The starting design was an 84-residue helical minibinder, modelled with its third helix lying against a transcriptional regulator of the PadR family.

Target sequence: MNRNPQLPLTETVYYILLALIEPAHGYVIMSRVEAMSDGAVRLAPGTLYGALENLVKQRLIVRVESPDPRRKVYVITQEGYATLAQDAERMSHMVRIFEQTRGGAQHS

Starting design: MSKEEEFLELAEDLIETAGDYGEEGKKLKKALKKYVKARKKIKDSGDKKLQKLKKEAKNALYMFMLSEDVDEKSNERLIELINQ

The two are predicted to dock like this:
């Protein structure tokens, strides 16, 4: 089968994984998600904390060492990136079908 | 130890130490001090001011845990005790 059982990603998780293509700690993740979503997704700290915990358990992100050992820095894993890319392709396909259907012009 | 005694012990320890962790620690110290004070004085758990301070303390604690590599078990336990 071709369907990843982790899909579809929630909008929150999708943007968190995008934000973690480059390493980041919690405040930076929140800022990136808000910016990438044009303000549509604004993460509460508790929501982000729970999401990061779950993503680590799923091995979609990993904690990495930072120059300041007091900092919790995360980054997307290879599996996380693959999952993100698959969800992006799934949504891209849905957009193509919408455009094809809309562009047909016939409403019979 | 009672849950209230445990809450106060964890909260006061964190109030004493959080300021050593930079900006997020200082914010947590401030928010947690306000909540502890209000929790001792306000008996109505549904009180609007108490609920606001509770929310602010939880958010500050989560931001602290997100920003600093600190004792997660103690801080998660404190979250549990706040939620009661």
């Amino acid at each position: 089968m071709n369907r990843n059982p982790q899909l579809p990603l929630t909008e929150t998780v999708y943007y968190i994984l995008l934000a973690l293509i480059e390493p980041a700690h919690g405040y930076v993740i929140m800022s990136r998600v808000e910016a990438m979503s044009d303000g549509a997704v604004r993460l509460a700290p508790g929501t982000l904390y729970g999401a990061l915990e779950n993503l680590v358990k799923q091995r979609l992100i990993v904690r990495v060492e930072s120059p300041d050992p007091r900092r919790k820095v995360y980054v997307i894993t290879q599996e996380g990136y693959a999952t993100l890319a698959q969800d992006a392709e799934r949504m891209s396909h849905m957009v193509r079908i919408f455009e094809q259907t809309r562009g047909g012009a016939q409403h019979s | 130890m009672s849950k209230e005694e445990e809450f106060l012990e964890l909260a006061e320890d964190l109030i004493e130490t959080a300021g050593d962790y930079g900006e997020e620690g200082k914010k947590l110290k401030k928010a947690l001090k306000k909540y502890v004070k209000a929790r001792k004085k306000i008996k109505d758990s549904g009180d609007k001011k108490l609920q606001k301070l509770k929310k602010e303390a939880k958010n500050a604690l989560y931001m602290f845990m997100l920003s600093e590599d600190v004792d997660e078990k103690s801080n998660e336990r404190l979250i549990e005790l706040i939620n009661q």

From that helix, Asn59, Tyr62, Met63, Met65 and Leu66 covered a largely nonpolar target surface around Pro45 and Tyr49. Beyond it, the binder's Asp69 and Glu72 formed salt bridges with the target's Arg63 and Lys72, respectively. All structures and effects on binding described here were computed predictions, not measurements.

## Variant 1: N59D and S67G

The paired changes N59D and S67G gave a better predicted binder. Asp59 kept the contact with target Pro45, and Gly67, like serine, only grazed the target loop from Arg70 to Lys72. Elsewhere, binder Asp69 and Val70 gained packing against that loop, and Glu72 gained a hydrogen bond to target Tyr49, while Glu76 lost its packing there. Neither change could be credited alone, and both entered the parent sequence, the best design so far.

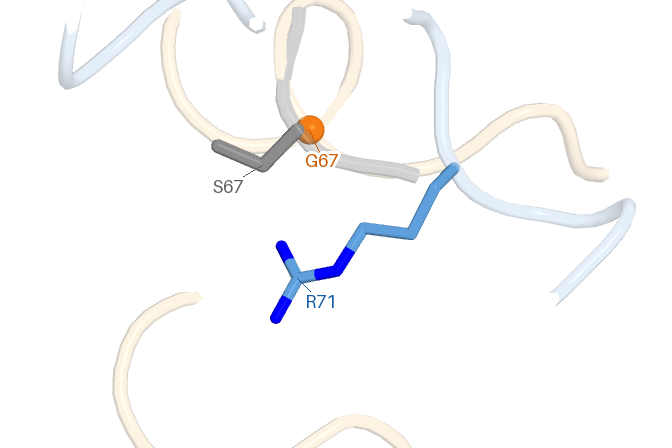
S67G beside target Arg71, with the old side chain gray, the new one orange and target residues blue. Here and below, any dashes link polar atoms that lie close in one sampled model; only those that persist from model to model count as bonds in the text.

## Variant 2: L66I

With L66I, predicted affinity was essentially unchanged. Isoleucine retained leucine's contacts with target Pro45, Leu48 and Tyr49 and added Gly26, but binder Asp69 and Val70 lost their recently gained packing. Gains and losses may have cancelled, and the parent sequence kept leucine.

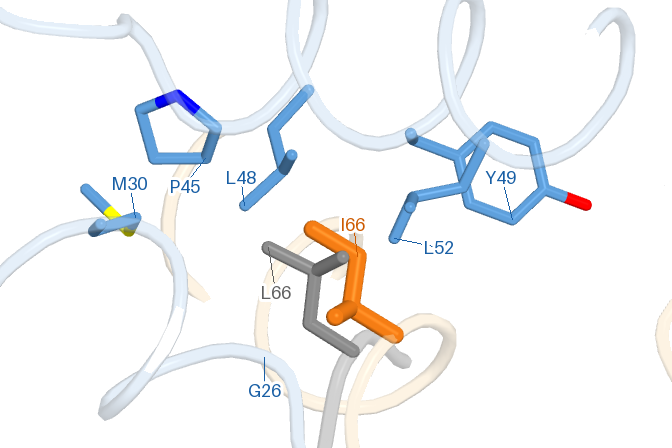
L66I among target Gly26, Met30, Pro45, Leu48, Tyr49 and Leu52.

## Variant 3: D59F and E76F

Together, D59F and E76F were strongly disfavored by the calculation. Asp59 had rested on target Pro45, and Glu76 had hydrogen-bonded to target Tyr49, which a phenylalanine side chain cannot do. The variant could not be placed reliably on the target, so the responsible change remained unknown.

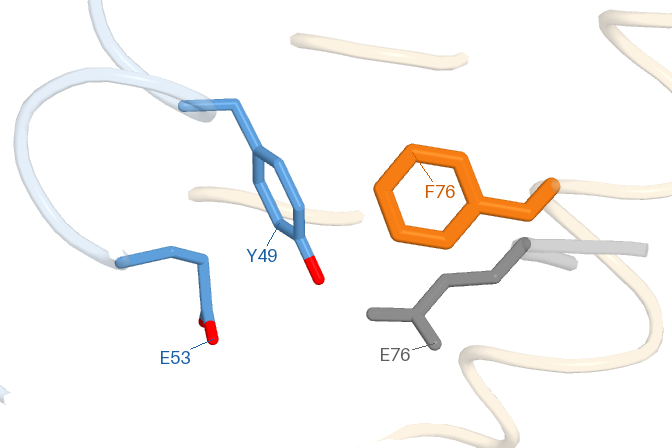
E76F near target Tyr49 and Glu53.

## Variant 4: E72R

Predicted affinity fell with E72R. Glutamate had engaged target Tyr49 and formed a salt bridge with Lys72, whereas arginine paired with target Glu53 instead. Although binder Asp69 picked up a salt bridge to Lys72, the new pairings apparently did not replace an acid at position 72.

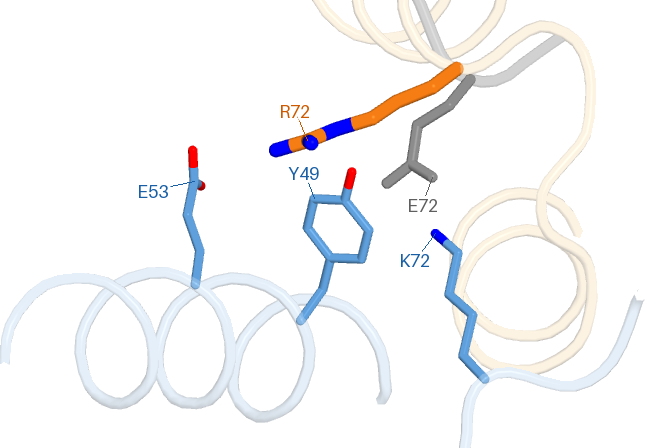
E72R with target Tyr49, Glu53 and Lys72.

## Variant 5: E68G

The loop change E68G produced a poorer predicted binder. Neither residue made much contact with the target, but binder Val70 lost its packing on target Arg70, and Glu72 its hydrogen bond to target Tyr49. Glycine's flexibility may have unsettled these neighbors.

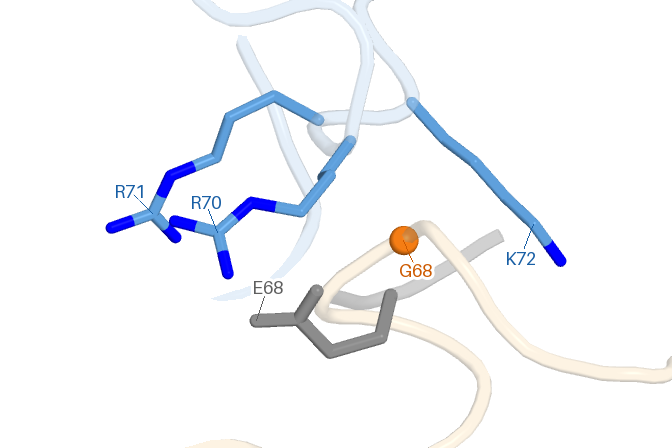
E68G beside target Arg70, Arg71 and Lys72.

## Variant 6: D59E and D69L

When D59E was combined with D69L, predicted affinity fell sharply. Glu59 scarcely reached target Pro45. Leu69 preserved the backbone hydrogen bond to target Arg70 but, being uncharged, gave up the salt bridge to Arg63. Either loss could have contributed.

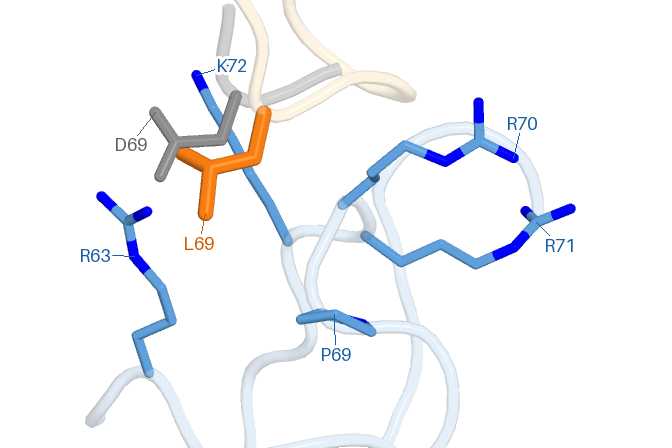
D69L near target Arg63, Arg70 and Lys72.

## Variant 7: L66Q

L66Q made a far poorer predicted binder. Leucine had nestled against target Pro45, Leu48 and Tyr49, and with glutamine no dependable binding arrangement emerged. Burying a polar amide in this nonpolar patch was probably costly, since it would shed water without finding good replacement partners.

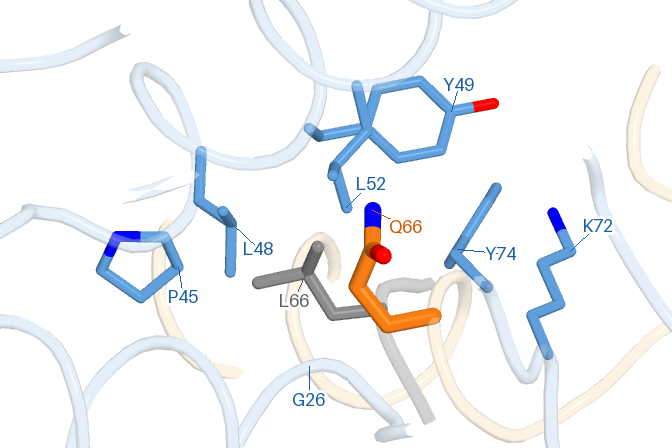
L66Q among target Pro45, Leu48, Tyr49 and Leu52.

## Variant 8: L66Q and E68Q

Pairing L66Q with E68Q was heavily disfavored by the calculation. The binder's placement was again uncertain. Glu68 had made little target contact, and because L66Q alone had sufficed for a large drop, this variant revealed little about Gln68.

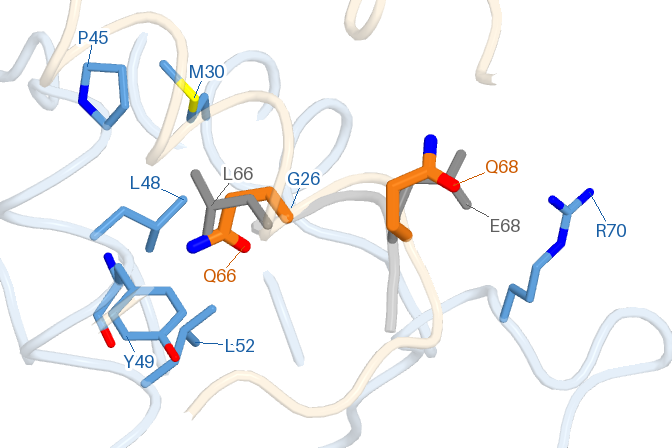
L66Q and E68Q laid onto the earlier design's pose, near target Pro45, Leu48, Tyr49 and Arg70.

## Variant 9: L66Y

With L66Y, predicted affinity fell steeply. No trustworthy complex was available to inspect, but tyrosine's rigid ring and hydroxyl were plausibly too bulky or polar for a site that had accepted both leucine and isoleucine.

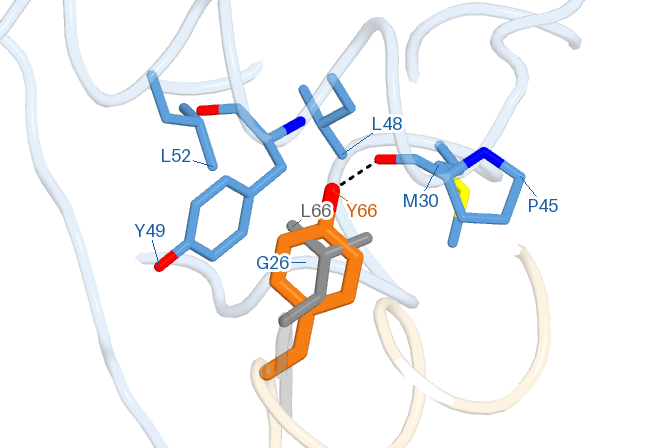
L66Y among target Gly26, Met30, Pro45, Leu48, Tyr49 and Leu52.

## Variant 10: D69M

D69M was disfavored by the calculation. Like aspartate, methionine lay against target Arg63, Arg70 and Lys72 and kept the backbone hydrogen bond to Arg70. The salt bridge to Arg63 vanished, however, as did binder Glu72's hydrogen bond to target Tyr49. Packing seemed a poor substitute for charge in these basic surroundings.

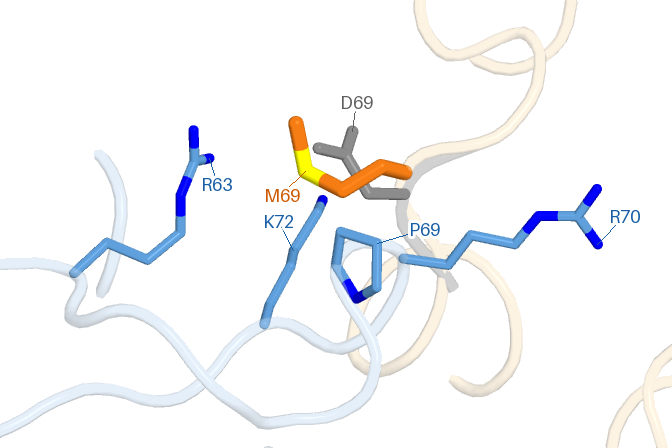
D69M with target Arg63, Pro69, Arg70 and Lys72.

## Variant 11: D69H

D69H also yielded a poorer predicted binder. Histidine offered target Arg63 a hydrogen bond in place of the salt bridge, while binder Val70 and Glu72 again lost contacts. Every replacement of Asp69 had removed its negative charge, suggesting that the charge itself mattered.

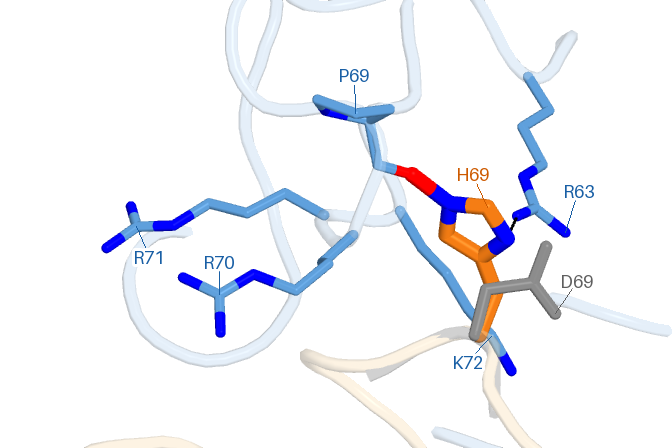
D69H beside target Arg63, Arg70 and Lys72.

## Variant 12: M63F

After M63F, predicted affinity fell. Phenylalanine touched the same target residues as methionine, namely Tyr27, Met30 and Pro45, so the contacts did not explain the result. A flexible chain may have fitted this surface better than a flat ring.

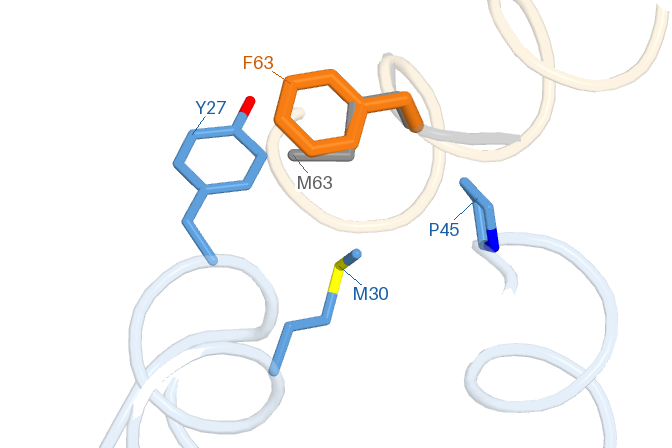
M63F against target Tyr27, Met30 and Pro45.

## Variant 13: E68W

E68W was favored by the calculation. Where glutamate had only brushed the target loop, tryptophan packed against its Arg70 and Arg71, as broad aromatic rings often do with arginine. Target Arg71 also gained a salt bridge with binder Glu24 and a hydrogen bond involving the backbone at binder Gly67. This fuller engagement of the loop probably explained the gain, and Trp68 joined the parent sequence.

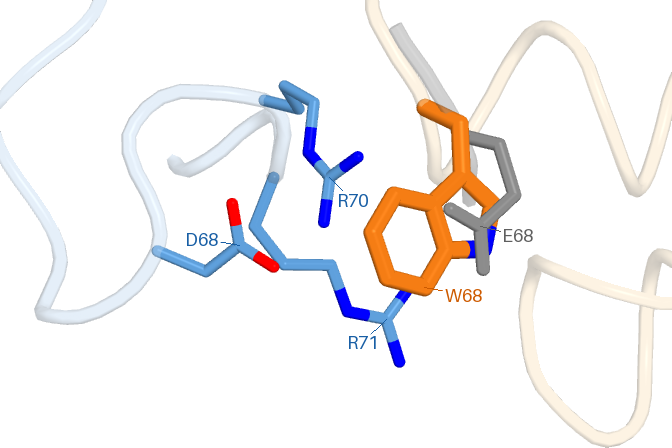
E68W with target Asp68, Arg70 and Arg71.

## Variant 14: Y62N

Y62N gave a much poorer predicted binder. Asparagine still reached target Pro45 and Gly46 but lost tyrosine's contact with Tyr49, and binder Asp59 slipped off Pro45. The large ring appeared necessary to span this patch.

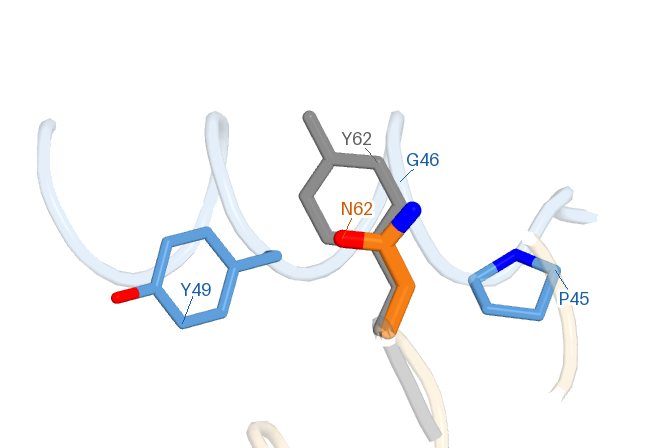
Y62N near target Pro45, Gly46 and Tyr49.

## Variant 15: L66I

When L66I was tried in the parent sequence containing Trp68, predicted affinity rose. Isoleucine kept target Leu48 and Tyr49 and exchanged Pro45 for Leu52. Binder Tyr21 gained a hydrogen bond to target Arg70, and binder Met63 reached target Gly26. The change was carried forward. Its earlier neutrality suggested that the benefit depended on Trp68, perhaps through a slightly different seating of the helix.

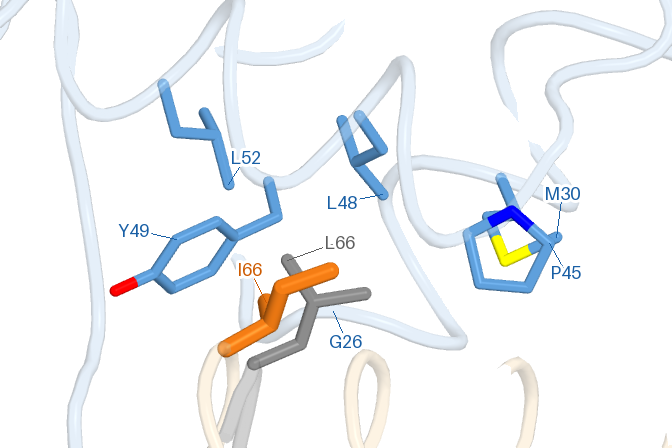
L66I surrounded by target Gly26, Met30, Pro45, Leu48, Tyr49 and Leu52.

## Variant 16: E72D

E72D left predicted affinity about level. The shorter acid maintained the salt bridge with target Lys72, implying, alongside E72R, that charge counted for more than length here. The parent sequence retained Glu72.

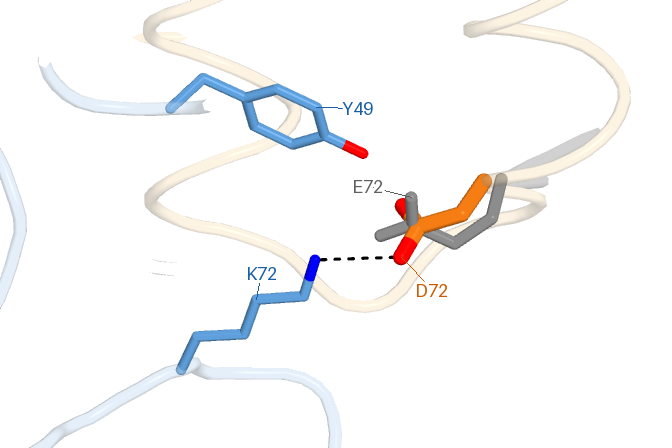
E72D with target Tyr49 and Lys72.

## Variant 17: E24T and E76S

The combination of E24T and E76S was disfavored by the calculation. Thr24 lost glutamate's packing on target Tyr27 and its salt bridge with Arg71, while Ser76 lacked the hydrogen bond to target Tyr49. Binder Ile66 also shifted from target Leu52 toward Gly26 and Pro45. Both shorter side chains surrendered interactions, so neither could be blamed alone.

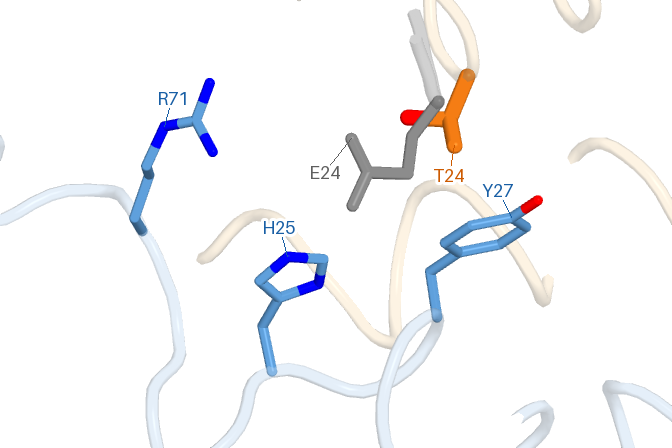
E24T near target His25, Tyr27 and Arg71.

## Variant 18: M63A

With M63A, predicted affinity fell. Methionine had covered target Gly26, Tyr27, Met30 and Pro45, whereas alanine reached only Pro45. Binder Ile66 gained contact with Gly26 and Pro45, apparently without making up for the lost nonpolar surface.

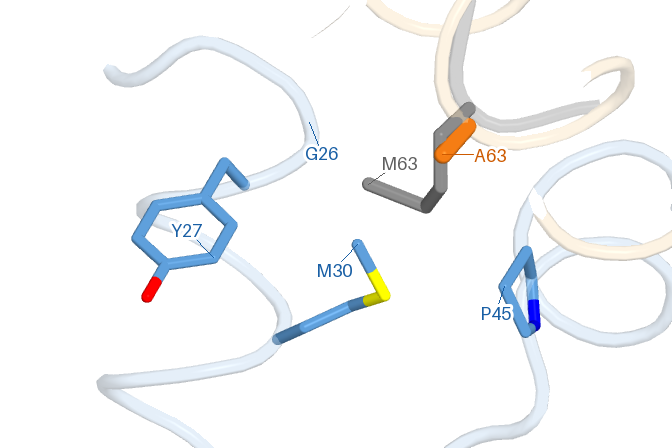
M63A against target Gly26, Tyr27, Met30 and Pro45.

## The resulting design

The best design carried N59D, L66I, S67G and E68W. It was a far better predicted binder than the starting design, and its interface was modelled with confidence.

Final sequence: MSKEEEFLELAEDLIETAGDYGEEGKKLKKALKKYVKARKKIKDSGDKKLQKLKKEAKDALYMFMIGWDVDEKSNERLIELINQ

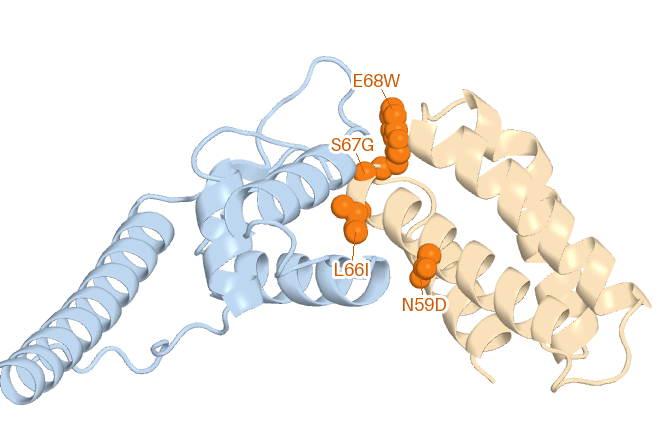
The whole final complex, with the target pale blue, the binder pale orange and side chains that differ from the start as orange spheres.

Against this target, the predictions favored a closely fitted nonpolar face on the binder's third helix. It needed an aromatic ring at 62 across target Pro45 and Tyr49, a long, flexible methionine at 63 against Tyr27 and Met30, and a branched aliphatic residue at 66 beside Leu48, preferably isoleucine when Trp68 was present.

Around that core, they favored tryptophan at 68 against the target's arginine-bearing loop, and acids at 69 and 72 facing target Arg63 and Lys72. Binder Glu24, Asp59, Gly67 and Glu76 were supported only by paired changes. The choices to avoid, by these calculations, were polar or bulky residues at 66, a small residue at 62 or 63, a rigid ring at 63, glycine at 68, and loss or reversal of the negative charges facing the target's basic side chains.